Q: The target is an AlpA family transcriptional regulator from an unclassified Acidovorax, possibly one domain of it: MIDSTQHTLPQYNDSSLLRASDIFSTPRRRGVLPIGKTTFYRWVDKGLVPKGKKISGTPLWPYAVIRQLAEHLPQ
The binder is a nanobody, and its starting sequence is: QVQLQESGGGLVEAGGSLRLSCLGSGLAFRIFDVGWFRQAPGKEREFVASIDPFGDTTNYADSVKGRFTISRDNAKNTVYLQMSSLKPEDTAVYYCAGRSLRRRTVWGQGTQVTVSS

The two are predicted to dock like this:
């Protein structure tokens, strides 16, 4: 396993389904949004981010939805 | 692009109430700080109220504090201004404005509120 404090985001298309860990960022791993885990889940709880759709018990988000938010956040 | 549409304005007697709505387009509206501003004829546009994305922080101009309440419903992509105890001096065009951290301010077209004595 390669451990990195910085990595480039995968190339997603609008139909890609993302896990929460693909979306929020940590000091060691850049997600699609420049916000941490706690903030991401607070945003979901407050309705700023729609709830993920569970597939086999895992909540997933379409990239197209997350990209709309990313466009309006600081990088 | 986020666009804003105000509604709910009209004519009301002094002491009455109105609720203004600001409908935002697009999901990104939910992460905007949103404010209400108003402009009476011959006067500069002035701040009325604002609300953060979470609804946790609200601010009010002194002239409306205790009479107006700002709120938001992110499921409906809408910010509200509940106005009560209206006075003739509240007569103005009311504008909704939204701002994210990376974008300039977006304004709606305005809705007229007229308070008769």
């Amino acid at each position: 396993m390669i451990d990195s404090t910085q990595h480039t985001l995968p190339q997603y298309n609008d139909s890609s389904l993302l896990r929460a860990s693909d979306i929020f960022s940590t000091p060691r791993r850049r997600g699609v949004l420049p916000i941490g885990k706690t903030t991401f889940y607070r945003w979901v709880d407050k309705g700023l981010v729609p709830k993920g759709k569970k597939i086999s018990g895992t909540p997933l988000w379409p990239y197209a939805v997350i990209r709309q938010l990313a466009e309006h956040l600081p990088q | 692009q986020v666009q804003l549409q105000e509604s709910g304005g009209g004519l009301v007697e002094a002491g009455g109430s109105l609720r203004l709505s600001c409908l935002g387009s697009g999901l990104a509206f939910r992460i905007f700080d949103v404010g209400w501003f108003r402009q009476a004829p011959g006067k500069e546009r002035e701040f009325v109220a604002s609300i953060d994305p979470f609804g946790d922080t609200t601010n009010y101009a002194d002239s409306v504090k205790g009479r107006f309440t700002i709120s938001r419903d992110n499921a409906k992509n809408t910010v509200y201004l509940q106005m009560s105890s209206l006075k003739p001096e509240d007569t103005a065009v009311y504008y909704c404005a939204g701002r994210s951290l990376r974008r300039r301010t977006v304004w709606g077209q305005g809705t007229q509120v007229t308070v008769s004595s």
Where do the two meet?

A: On the target, the site combines helix residues R42, W43, K46, V65, Q68, L69, E71 and H72 with loop residues G47, L48, V49, P50, L73 and P74. It is largely greasy, with positive charge at R42 and K46. All three binder loops reach it: CDR1 through L27 to F32, CDR2 through P53, F54 and D56, and CDR3 through L101 to R103. Binder residues are counted straight along the chain. Both the structures and the binding outcomes discussed here come from a prediction model, not from laboratory tests.

Q: Binder residue L27 opens the CDR1 contact, lying against target P50 and V65. What does the L27P swap do?

A: The mutant scores level with the parent, so L27 stays. P27 keeps V65 and picks up Q68 but loses P50, and the salt bridge between binder D56 and target R42 disappears. Proline is still nonpolar, which may be why so little changes overall.

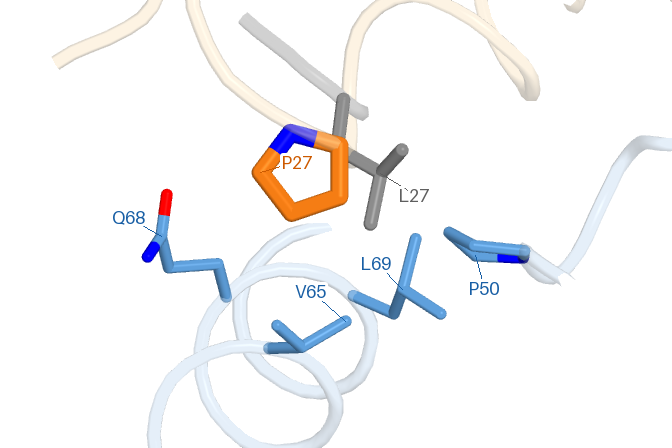
Close-up of L27P, with the old side chain in gray, the new one in orange and target residues P50, V65, Q68 and L69 in blue. The close-ups each come from a single predicted structure, whose polar contacts are dashed; the text follows the consensus of the predictions, so the two can differ.

Q: What about L27V at the same position?

A: This mutant scores far above the parent, and V27 is carried forward. V27 holds on to P50 and V65 and adds Q68 and L69, while binder R30 now also touches P50. Valine is smaller than leucine but just as greasy, so it probably suits this nonpolar patch better. Being compact isn't enough by itself, since proline gives up P50 and gains nothing in score.

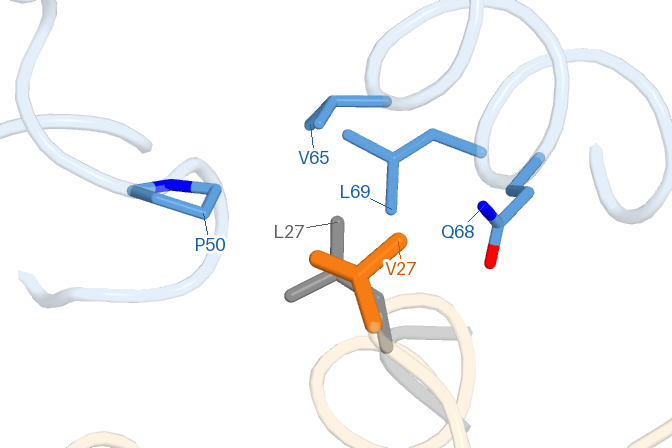
Close-up of L27V beside target residues P50, V65, Q68 and L69.

Q: In CDR3, L101 meets only target P74. How does L101M fare?

A: It scores above the parent, so M101 joins V27. The new side chain touches W43 and L73 as well as P74, and binder R102 gains a side-chain hydrogen bond to the backbone of L73. Methionine is long and flexible, which likely helps it reach more of the greasy surface.

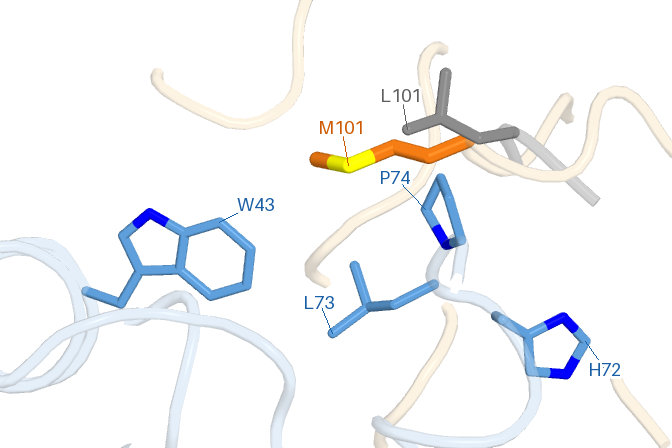
Close-up of L101M beside target residues W43, H72, L73 and P74.

Q: I31, in CDR1, sits among target W43, L48, L69 and L73. What happens with I31P?

A: The mutant scores far below the parent, and I31 stays. The model finds no placement for P31 that it trusts, so the four contacts can't be counted on. Proline is smaller and stiffens the backbone, and either could disturb this loop.

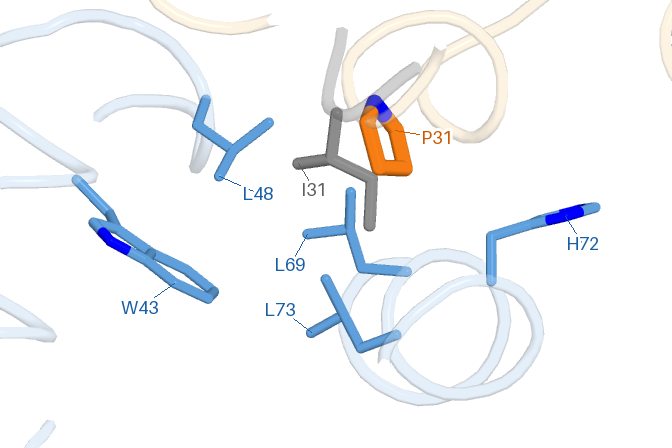
Close-up of I31P beside target residues W43, L48, L69, H72 and L73.

Q: F54, in CDR2, covers target R42, W43, K46 and L48. Two of those are positively charged, so what does F54D do?

A: It scores below the parent and is dropped. D54 keeps only K46, although binder D56 gains a salt bridge to that same lysine. The added negative charge apparently doesn't make up for the broad contact that the phenylalanine ring provides.

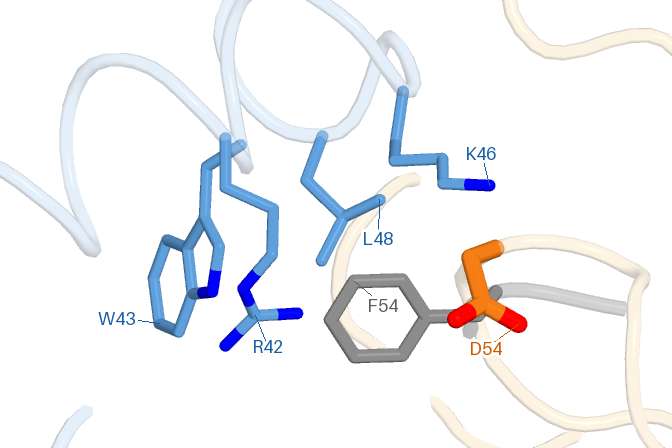
Close-up of F54D beside target residues R42, W43, K46 and L48.

Q: R30, in CDR1, hydrogen-bonds through its side chain to the backbone of target G47 and lies against L48 and P50. What does R30F do?

A: It scores far below the parent, so R30 remains. No trustworthy position is predicted for F30. Phenylalanine could in principle suit L48 and P50, but it can't form the arginine's hydrogen bond, and that is the likely cost.

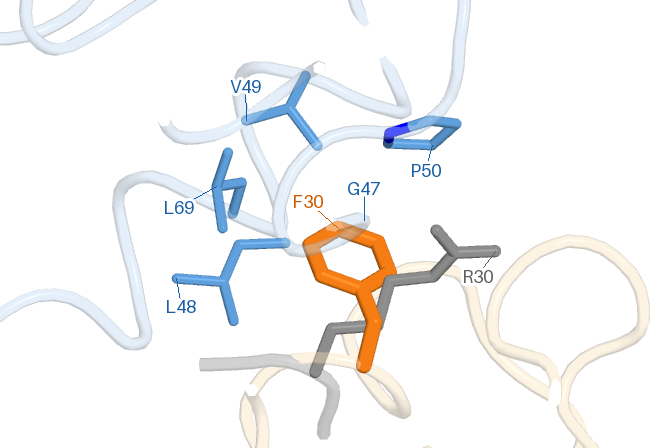
Close-up of R30F beside target residues G47, L48, V49, P50 and L69.

Q: F32, at the end of this CDR1 stretch, touches only target H72. How does F32N compare?

A: Far below the parent, so F32 is kept. N32 has no reliably predicted position at the interface. Asparagine is small and polar, and it offers H72 no aromatic ring to rest against. A drop this large from a single contact suggests that F32 matters beyond what the contacts show.

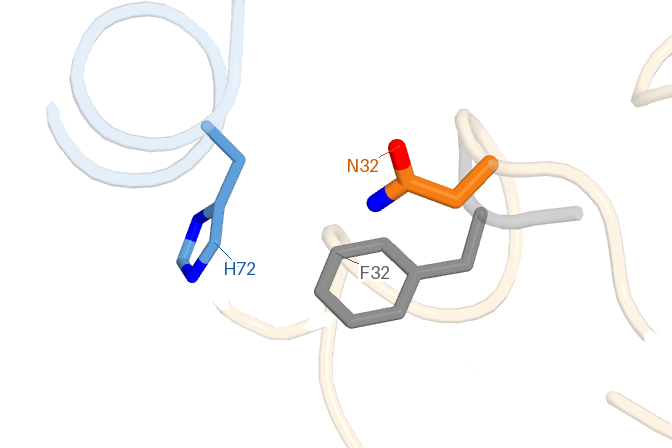
Close-up of F32N beside target residue H72.

Q: Back at I31, what does the gentler I31L swap do?

A: The mutant scores far below the parent, even though L31 touches the same four target residues: W43, L48, L69 and L73. The visible loss is elsewhere, as M101 lets go of W43 and L73. Leucine is as greasy as isoleucine but branches differently, so side-chain shape may matter here. The contacts explain only part of the drop.

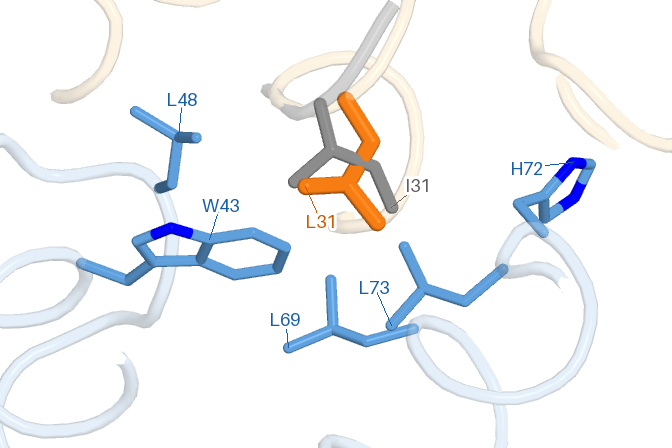
Close-up of I31L beside target residues W43, L48, L69, H72 and L73.

Q: M101 now spans target W43, L73 and P74. What does M101V do?

A: It scores below the parent, so methionine stays. V101 reaches only P74, just as the original leucine does. Valine is probably too short to cover W43 and L73.

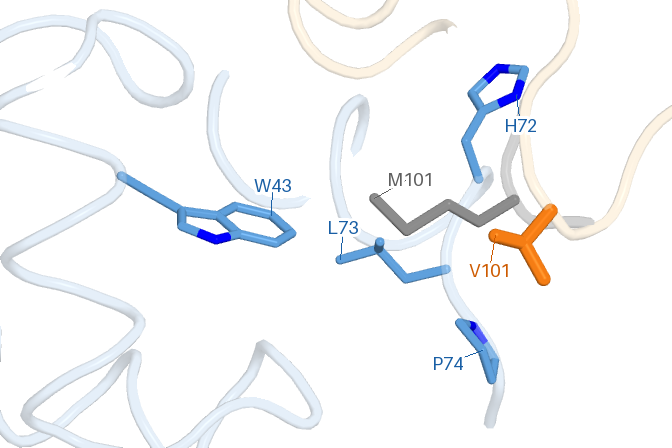
Close-up of M101V beside target residues W43, H72, L73 and P74.

Q: Its neighbor R102 lies against target H72 and L73 and hydrogen-bonds to the backbone of L73. What about R102H?

A: This mutant also scores below the parent. H102 touches P74 instead, and the hydrogen bond to L73 is gone. M101 loses W43, while binder N74, a framework residue, gains contact with target G47. Histidine is shorter than arginine, which likely costs it the reach to that backbone.

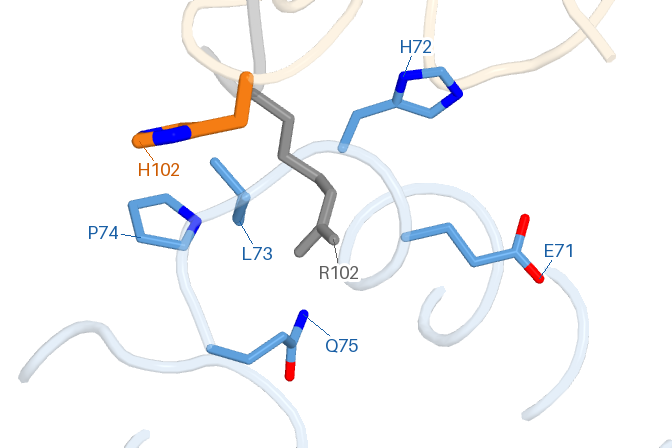
Close-up of R102H beside target residues E71, H72, L73, P74 and Q75.

Q: F54Y keeps the ring at position 54 and adds a hydroxyl. Does that change anything?

A: Hardly: the mutant scores on a par with the parent, and F54 is retained. Y54 keeps R42, W43, K46 and L48 and adds a hydrogen bond to W43. That bond brings no predicted gain, so the aromatic contact seems to be what counts.

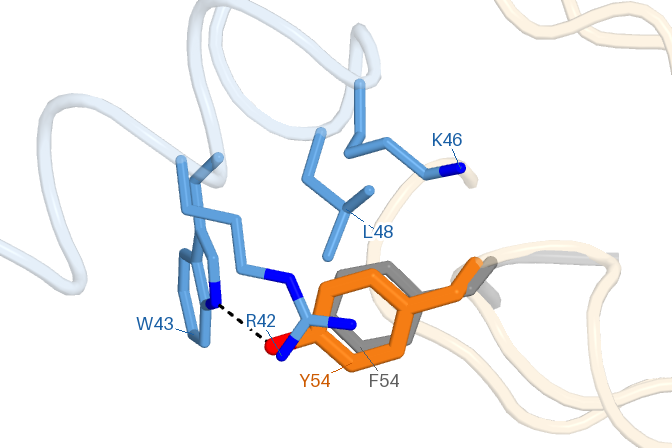
Close-up of F54Y beside target residues R42, W43, K46 and L48.

Q: And F54L, which stays greasy but loses the ring?

A: It scores below the parent. L54 still meets K46 and L48 but no longer touches R42 or W43. Leucine lacks the flat aromatic face of phenylalanine or tyrosine, and it probably covers less of this surface as a result.

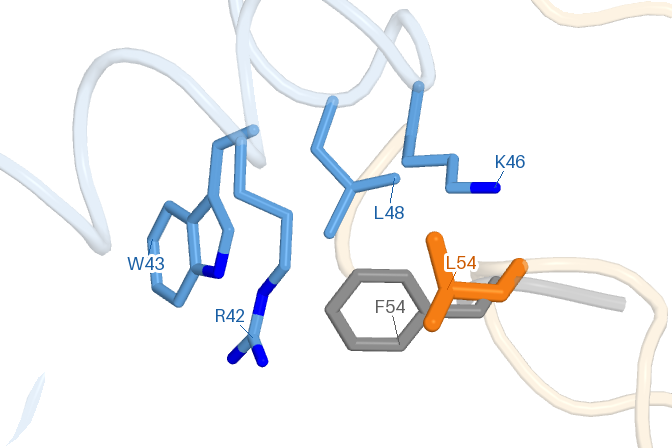
Close-up of F54L beside target residues R42, W43, K46 and L48.

Q: At position 32, F32Q puts in a longer polar side chain than asparagine. What is the result?

A: Again the mutant scores far below the parent. Q32 makes only marginal contact with H72. Binder N74 gains G47, R102 gains P74 and R103 gains H72, but M101 loses W43 and L73. The extra length doesn't rescue a polar side chain here, which fits a need for something greasy or aromatic.

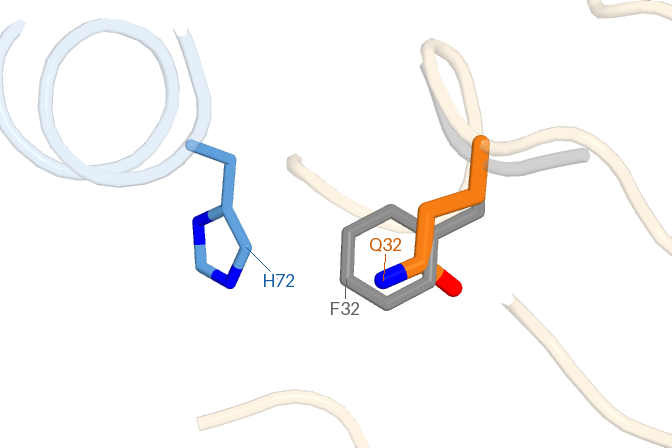
Close-up of F32Q beside target residue H72.

Q: What if R30 becomes a branched greasy residue, as in R30I?

A: The mutant scores far below the parent, and I30 gets no dependable placement. Like phenylalanine, isoleucine can't replace the side-chain hydrogen bond to the backbone of G47.

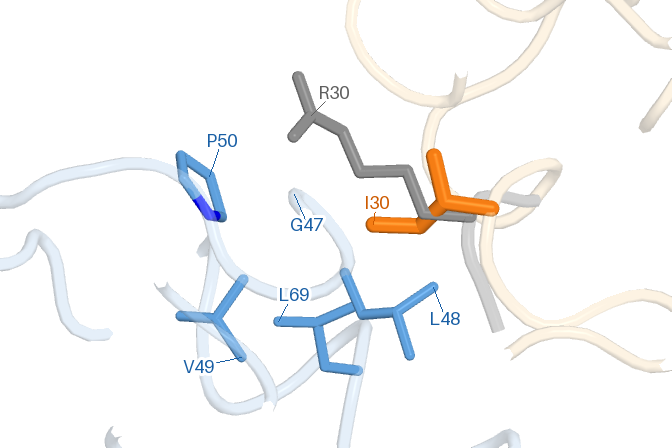
Close-up of R30I beside target residues G47, L48, V49, P50 and L69.

Q: Does the smaller R30V fare any differently?

A: No, it too lands far below the parent, with no position the model trusts for V30. Large or small, every greasy side chain tried here gives up arginine's polar group and scores poorly.

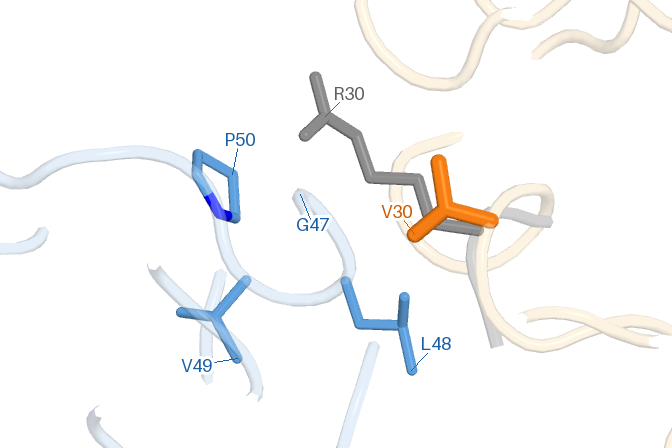
Close-up of R30V beside target residues G47, L48, V49 and P50.

Q: P53, beside F54 in CDR2, rests on target L48. What does P53T do?

A: It scores far below the parent, so P53 stays. T53 still touches L48, and the only listed loss is F54's contact with K46. Threonine is more polar and lacks proline's rigid ring, which may unsettle the loop, but the contacts don't account for so large a drop.

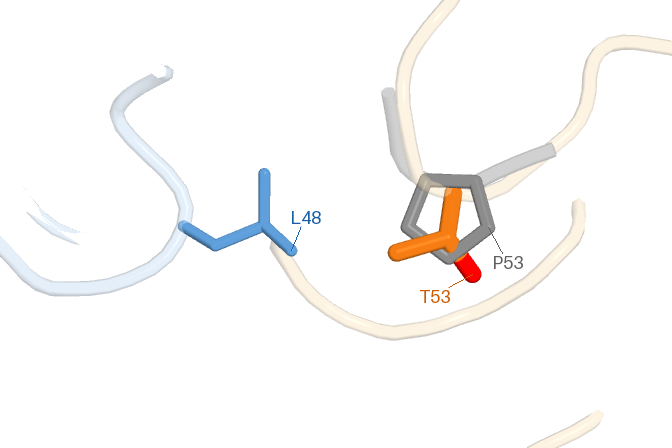
Close-up of P53T beside target residue L48.

Q: S100, in CDR3, lies against target H72. What does S100D do?

A: The mutant scores above the parent, so D100 is carried forward. D100 still touches H72 and now hydrogen-bonds to it. Around it, M101 forms a backbone-to-backbone hydrogen bond with H72, and the side chains of R102 and R104 bond to the backbone of E71. M101 gives up P74. An acidic side chain is a natural partner for histidine, which may help settle this stretch of CDR3.

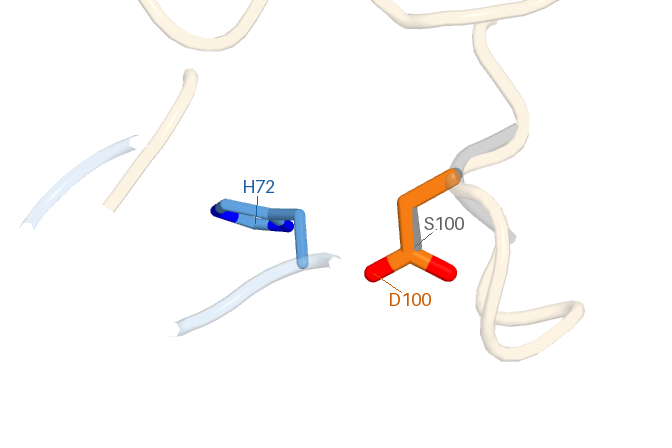
Close-up of S100D beside target residue H72.

Q: Which design comes out best overall, and what does this target want from a binder?

A: The best is the parent carrying L27V, L101M and S100D, which scores far above the starting design: QVQLQESGGGLVEAGGSLRLSCLGSGVAFRIFDVGWFRQAPGKEREFVASIDPFGDTTNYADSVKGRFTISRDNAKNTVYLQMSSLKPEDTAVYYCAGRDMRRRTVWGQGTQVTVSS

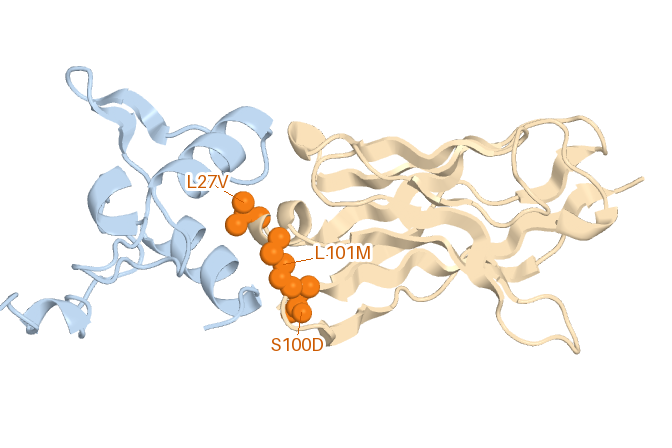
The whole final complex, with the target in pale blue, the binder in pale orange and the side chains that differ from the start as orange spheres.

In CDR1, the predictions favor a compact greasy residue at 27, with valine ahead of leucine and proline, against P50, V65, Q68 and L69. They favor arginine at 30 for the backbone of G47, and greasy replacements there do badly. Isoleucine is best of the three tried at 31, where even leucine falls far behind. Position 32 wants phenylalanine over polar residues beside H72, though no other greasy residue is tested.

In CDR2, position 54 wants an aromatic ring over R42, W43, K46 and L48. Phenylalanine and tyrosine do equally well, while leucine and aspartate lose ground. Proline is favored at 53, on the evidence of one swap that the contacts barely explain.

In CDR3, aspartate at 100 suits H72, and methionine at 101 covers W43 and L73 better than leucine or valine. Arginine at 102 reaches the target's backbone, where the one alternative, histidine, does worse. The things to avoid are greasy side chains at 30, polar ones at 32, and trading the ring at 54 for a charge.